Changing a nanobody's contacts with a phage tail collar domain protein

The target is a phage tail collar domain-containing protein from Bacteria, and the sequence shown may be only one of its domains.

Target: MEAYIGTIQLFAGNYAPKDWAFCDGKLLNIRGNEAIFSIIGTQYGGDGHTTFALPNLPNVGDTRYIFCMVGIYPPRE
Starting nanobody: DVQLVESGGGLVNPGGSLRLSCAASGRTFSRSMLGWFRQAPGKEREFVVAIDKDGNTADAVSLEGRFTISRDNAKNTVYLQINSLRPEDTAVYYCASRLPGRRGDVDTAENYDYWGQGTLVTVSS

Computed backbone of the complex, before any changes:
Amino acid sequence: MEAYIGTIQLFAGNYAPKDWAFCDGKLLNIRGNEAIFSIIGTQYGGDGHTTFALPNLPNVGDTRYIFCMVGIYPPRE
Amino acid sequence: DVQLVESGGGLVNPGGSLRLSCAASGRTFSRSMLGWFRQAPGKEREFVVAIDKDGNTADAVSLEGRFTISRDNAKNTVYLQINSLRPEDTAVYYCASRLPGRRGDVDTAENYDYWGQGTLVTVSS
């Protein structure tokens, strides 16, 4: 089942699933990540010209937050 | 002009750790993105890690988080912590800086404005 790009959920595994990334505040180039950038902008960091950042969310016990990098583009309306 | 001087390289055993430093001159350090690249013998220079002015970092996925960048704006210094060293980590490590307003991908060497002369890290086999 595909998720919307930008979906965040807790995950109990030790590695992020394919097409997901841990919410560790990673800096990303806008080039090649335009869909994600259009959804979250720079609200979590980056300069908004070349870069933006993923959310940086603390672990919940032994679980970690994951961010959907590839999936369904969320509709505005 | 910005000058960058790396230090801390040397010979280390596999599994060891090493911390490299890069001292920067000039007035723009606190506003600049800083990065580390490396070049192994016979290979092209490759991206390792970078850190922006606010402390956000990017790293090469292939290096699996063994490389950590940090910065100290009060000392105009950027650091590279290398853990779990392997023989394939043997390379000359270069510090690079990217002036404010520079465009282009952060993992591409051509998008960095100033470079140090490098420091050699040798991991015994």

Every structure and every outcome below is computed, and nothing has been measured; residues are numbered sequentially along each chain.

What happens if a small, negatively charged side chain in the binder's CDR2 becomes a large aromatic one? The first design makes the replacement D52W in the starting nanobody.
Result: the modelled interface deteriorates, and the starting nanobody remains the running best. Neither version is placed on the target with any confidence, so there are no contacts to compare. W52 is bulky and uncharged where D52 is compact and acidic, and either difference may count against it.

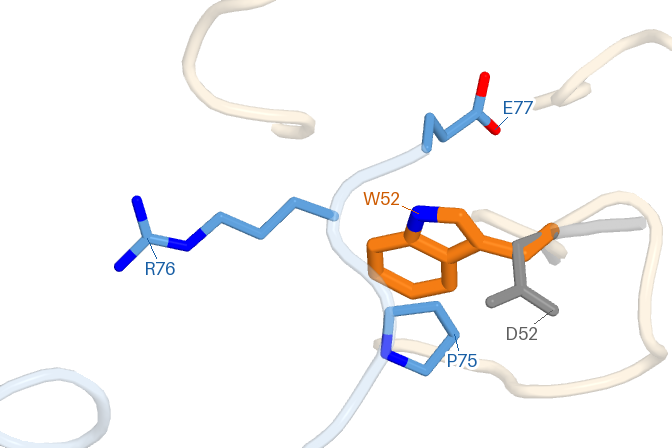
Close-up of D52W, with the old side chain in gray, the new one in orange and target residues P75, R76 and E77 in blue; the old binder is laid onto the new pose. These views use one predicted model apiece and draw its polar contacts as dashes; the text counts only contacts that most of the models share.

Does one acid serve as well as another in CDR3? D105E keeps the negative charge and lengthens the side chain.
Result: the modelled interface stays about the same, so D105 is kept. The placement is still too uncertain to assign contacts to either residue. The shared charge may be why so little changes.

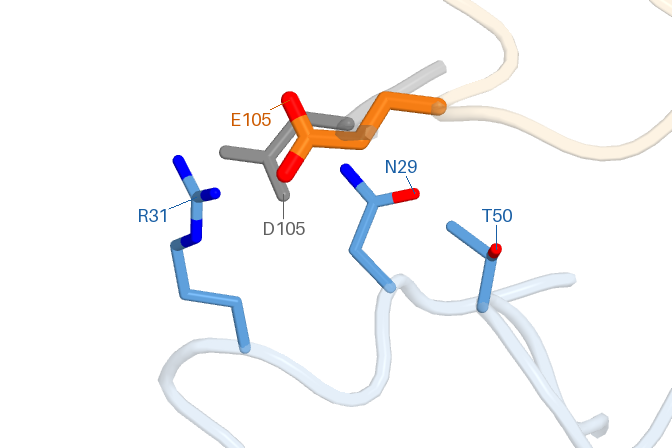
Close-up of D105E, with target residues N29, R31 and T50.

Back in CDR2, would a modest hydrophobic side chain suit position 52 better than the acid? The replacement is D52V.
Result: the modelled interface deteriorates, and D52 stays in the running best. V52 is much smaller than tryptophan, so bulk alone is unlikely to explain both outcomes. What the two replacements share is the loss of the negative charge, though without a trusted placement that remains a guess.

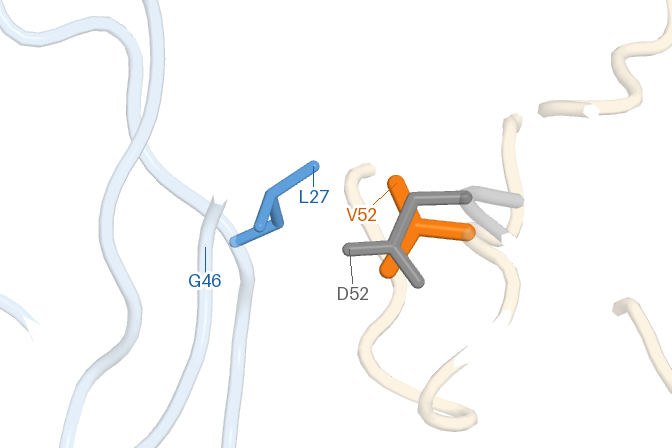
Close-up of D52V, with target residues L27 and G46.

What if position 105 in CDR3 gives up its acid for an aromatic ring? This design carries D105F.
Result: the modelled interface deteriorates, and the running best is unchanged. Glutamate is tolerated here in the predictions and phenylalanine is not, which fits a preference for negative charge. No dependable contacts are available to test that idea.

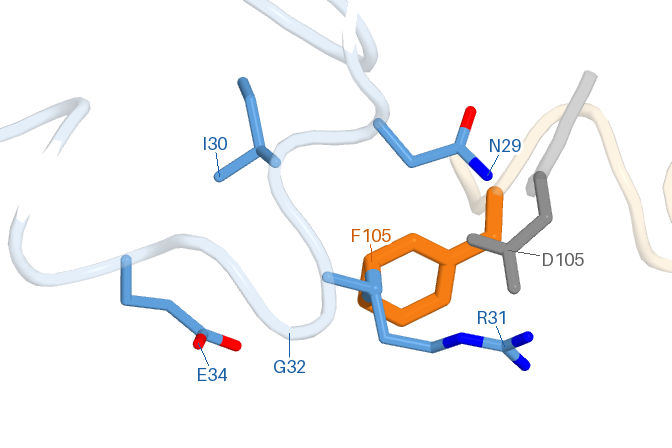
Close-up of D105F, with target residues N29, I30, R31, G32 and E34.

Can a CDR2 acid lose its charge yet keep nearly the same size? D59N asks exactly that.
Result: the modelled interface is essentially unchanged, and D59 is retained. With the binder's position still unsettled, the contacts cannot say whether the charge at 59 has a partner on the target. Aspartate and asparagine are close in size, which may help explain the small effect.

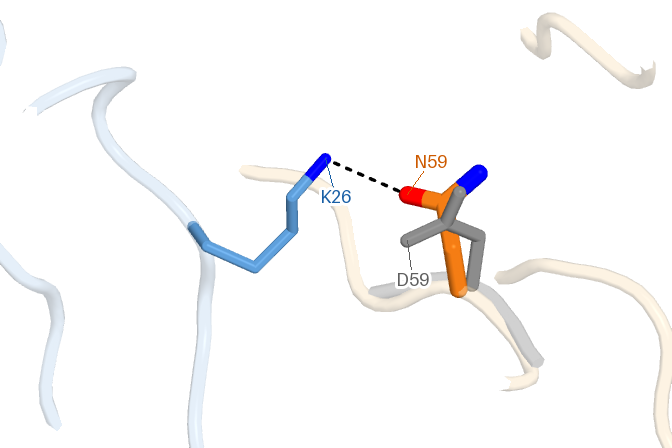
Close-up of D59N, with target residue K26.

How much can a single extra carbon do? V106I slightly enlarges a hydrophobic side chain in CDR3.
Result: the modelled interface improves greatly, and I106 is carried forward in the new running best. The binder now has a usable predicted placement. In it, I106 rests against the target's L27 and T51, while its backbone hydrogen-bonds to the target's N29. No trustworthy contacts exist for V106, so a direct comparison is impossible, but the larger greasy side chain probably fills this patch better.

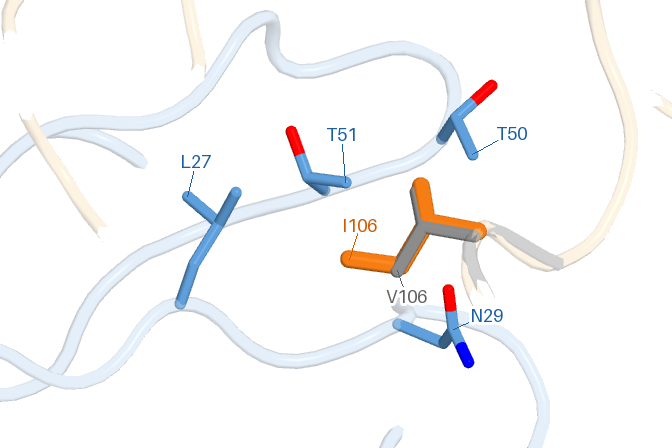
Close-up of V106I, with target residues L27, N29, T50 and T51.

With that placement in hand, does position 59 in CDR2 care about the length of its acid? D59E keeps the charge and adds reach.
Result: the modelled interface holds about level, and the running best keeps D59. D59 forms a salt bridge with the target's K26, whereas E59 makes no lasting contact with the target. The extra length may spoil the pairing. Since the overall prediction hardly moves, this salt bridge does not look decisive by itself.

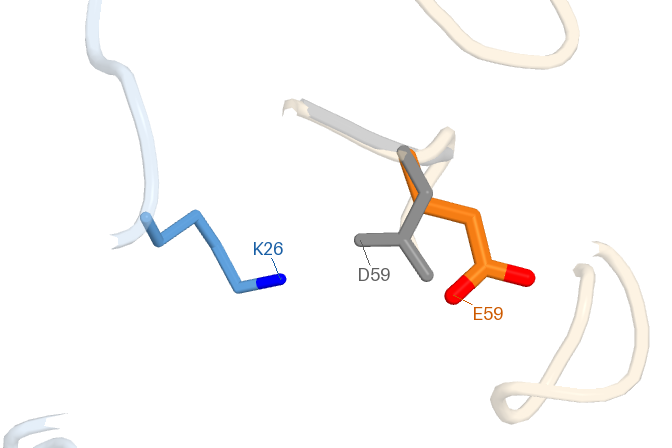
Close-up of D59E, with target residue K26.

What does the positive charge at the start of CDR3 contribute? R98Q swaps a long, charged side chain for a shorter, neutral one.
Result: the modelled interface deteriorates greatly, so R98 stays. R98 only grazes the target's T50, and with Q98 the predicted placement is no longer dependable. So slight a contact does not account for so large a drop. The loss of charge may matter in some way the contacts do not show.

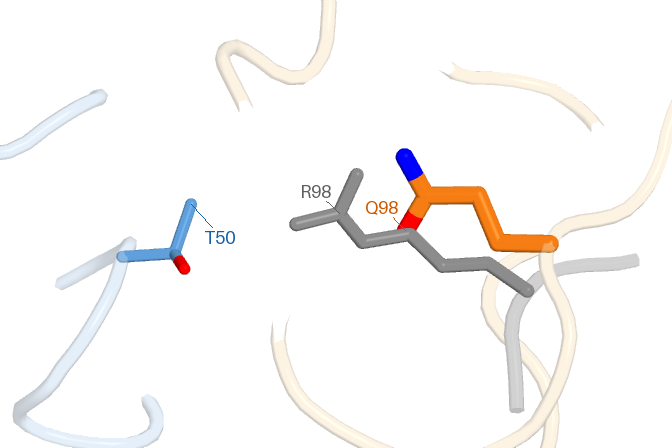
Close-up of R98Q, with target residue T50.

Can CDR3 accept a bulky side chain where it has none? G104L puts leucine in place of glycine.
Result: the modelled interface deteriorates greatly, and G104 is retained. G104 has only a marginal contact with the target's T50, and the leucine version has no reliable placement at all. Glycine is the smallest and most flexible residue, so the added bulk is a likely cause.

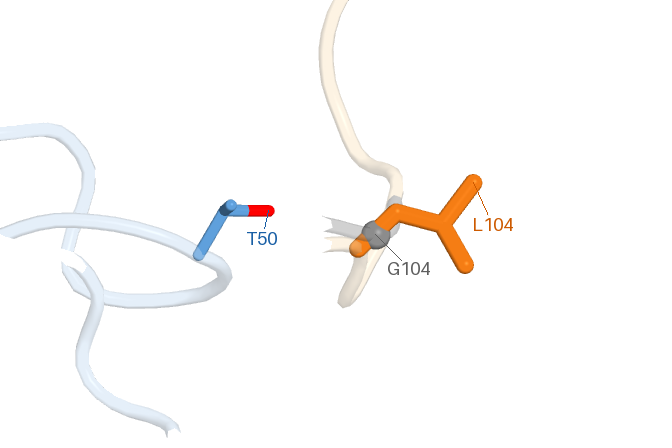
Close-up of G104L, with target residue T50.

Does position 106 in CDR3 need its hydrophobic side chain? I106S replaces it with a small, polar one.
Result: the modelled interface deteriorates greatly, and the running best keeps I106. The isoleucine's contacts with the target's L27 and T51, and its backbone hydrogen bond to N29, can no longer be assigned because the placement itself becomes unreliable. Serine offers little hydrophobic surface to a residue such as L27, which probably explains much of the loss.

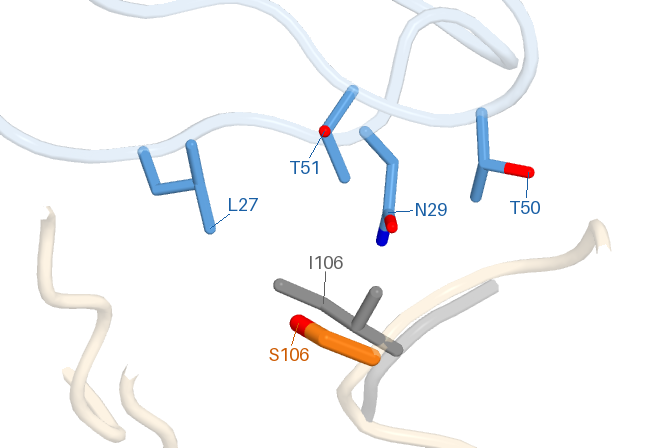
Close-up of I106S, with target residues L27, N29, T50 and T51; the variant is laid onto the earlier design's pose.

Might a longer hydrophobic side chain in CDR2 find more of the target than a very small one? The replacement is A58M.
Result: the modelled interface improves, and M58 joins I106 in the new running best. A58 touches the target's L27; M58 covers both L27 and L28. Elsewhere, the binder's D107 gains a hydrogen bond to the target's N29. Methionine's larger hydrophobic surface is a sensible match for two leucines, though the new bond at D107 may also contribute.

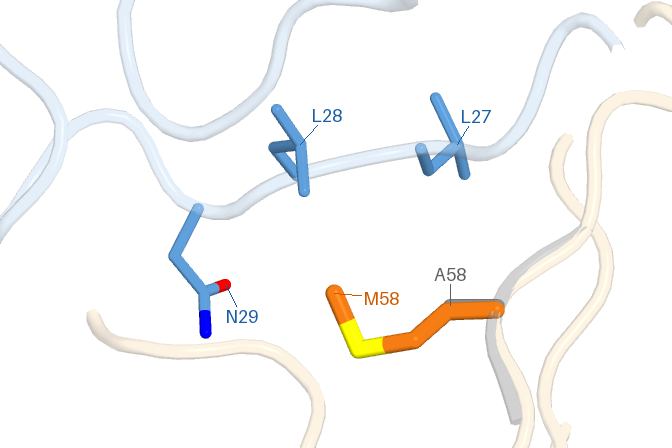
Close-up of A58M, with target residues L27, L28 and N29.

Now that M58 is present, is R98 easier to replace? R98Q is put to the new running best.
Result: the modelled interface again deteriorates greatly, and R98 is kept. The arginine's faint contact with the target's T50 disappears, and Q98 settles on nothing in its place. The arginine's value therefore does not seem to depend on whether position 58 is alanine or methionine, but the contacts still do not explain its size.

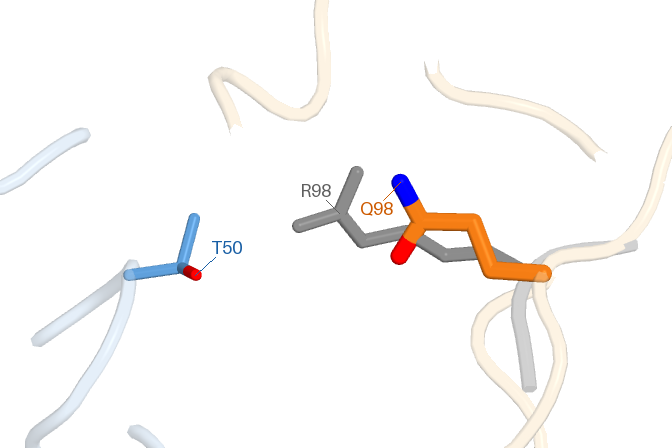
Close-up of R98Q made with M58 present, with target residue T50.

Would position 52 in CDR2 accept a longer side chain if the negative charge were kept? D52E tests this.
Result: the modelled interface deteriorates greatly, and D52 remains. Both acids rest against the target's L27, and the E52 version even gains a hydrogen bond from the side chain of the binder's N56 to the backbone of the target's G25. The listed contacts do not explain the loss. Charge alone is evidently not enough here, and the extra length may be unwelcome.

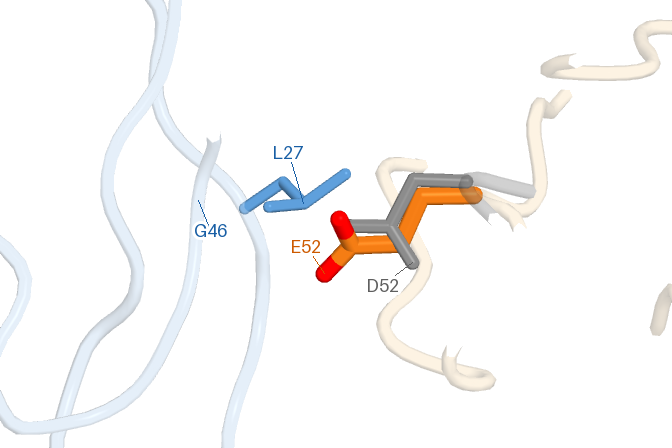
Close-up of D52E, with target residues L27 and G46.

If glutamine does not serve at position 98 in CDR3, does a hydrophobic side chain? R98I offers one.
Result: the modelled interface deteriorates greatly, and the running best still carries R98. The slight touch on the target's T50 is lost and I98 gains no stable contact. Glutamine and isoleucine differ in polarity but both lack arginine's positive charge, which may be the common cause.

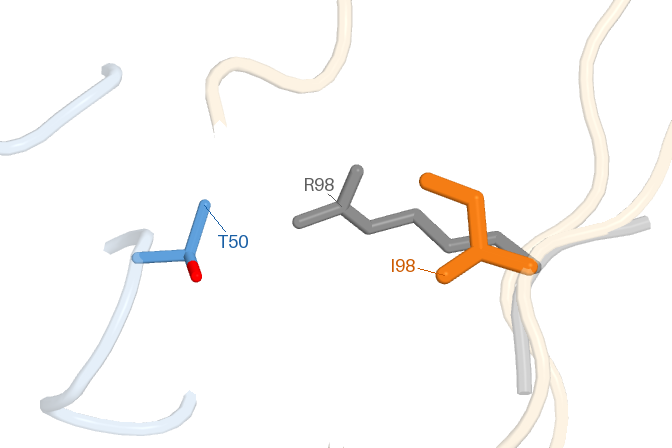
Close-up of R98I, with target residue T50.

What of CDR1, where one hydrophobic side chain can stand in for another? The replacement is M33L.
Result: the modelled interface is about as before, and M33 stays. Each residue just reaches the target's L27. The two are similar in size and greasiness, so a small effect is unsurprising.

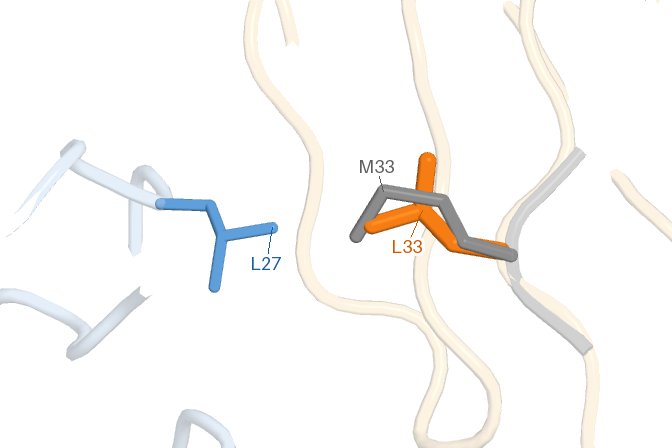
Close-up of M33L, with target residue L27.

Can a longer, positively charged side chain do more than asparagine in CDR2? This design makes the replacement N56K.
Result: the modelled interface improves, and K56 is carried forward. N56 rests against the target's L27; K56 keeps that contact and adds a hydrogen bond from its side chain to the backbone of the target's Y44. Lysine's greater length plausibly lets it serve both.

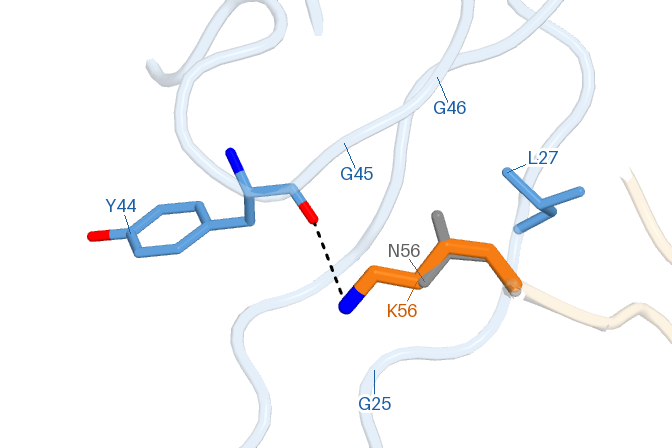
Close-up of N56K, with target residues G25, L27, Y44, G45 and G46.

The overall best is therefore the starting nanobody with N56K + A58M + V106I. Its modelled interface is far better than the start's, though the confidence in it is only moderate.

Final nanobody: DVQLVESGGGLVNPGGSLRLSCAASGRTFSRSMLGWFRQAPGKEREFVVAIDKDGKTMDAVSLEGRFTISRDNAKNTVYLQINSLRPEDTAVYYCASRLPGRRGDIDTAENYDYWGQGTLVTVSS

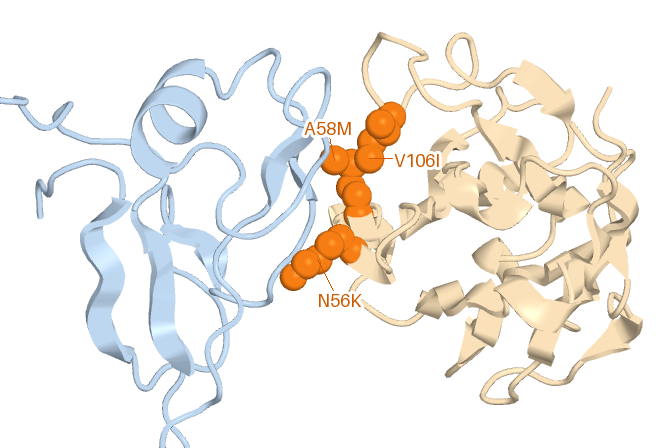
The whole final complex, with the target in pale blue, the binder in pale orange and the side chains that differ from the start as orange spheres.

What does this target want from a binder? The predictions favor hydrophobic side chains around its L27: isoleucine at 106, where serine does badly, and methionine at 58, which also reaches L28. At 56 they favor a long side chain such as lysine, able to touch L27 and bond to the backbone of Y44.

They also favor acids near the target's positive charges. In the final model D105 pairs with R31 and D59 with K26. At 105 glutamate is tolerated and phenylalanine is not; at 59 neither asparagine nor glutamate changes much, so that acid looks helpful rather than essential. D52 is stricter: tryptophan, valine and glutamate all do worse, for reasons the contacts leave open.

Two positions are best left alone despite touching the target very little: R98, where neither glutamine nor isoleucine serves, and G104, where leucine does not. Avoid bulk at 104, loss of charge at 98, and small polar side chains at 106.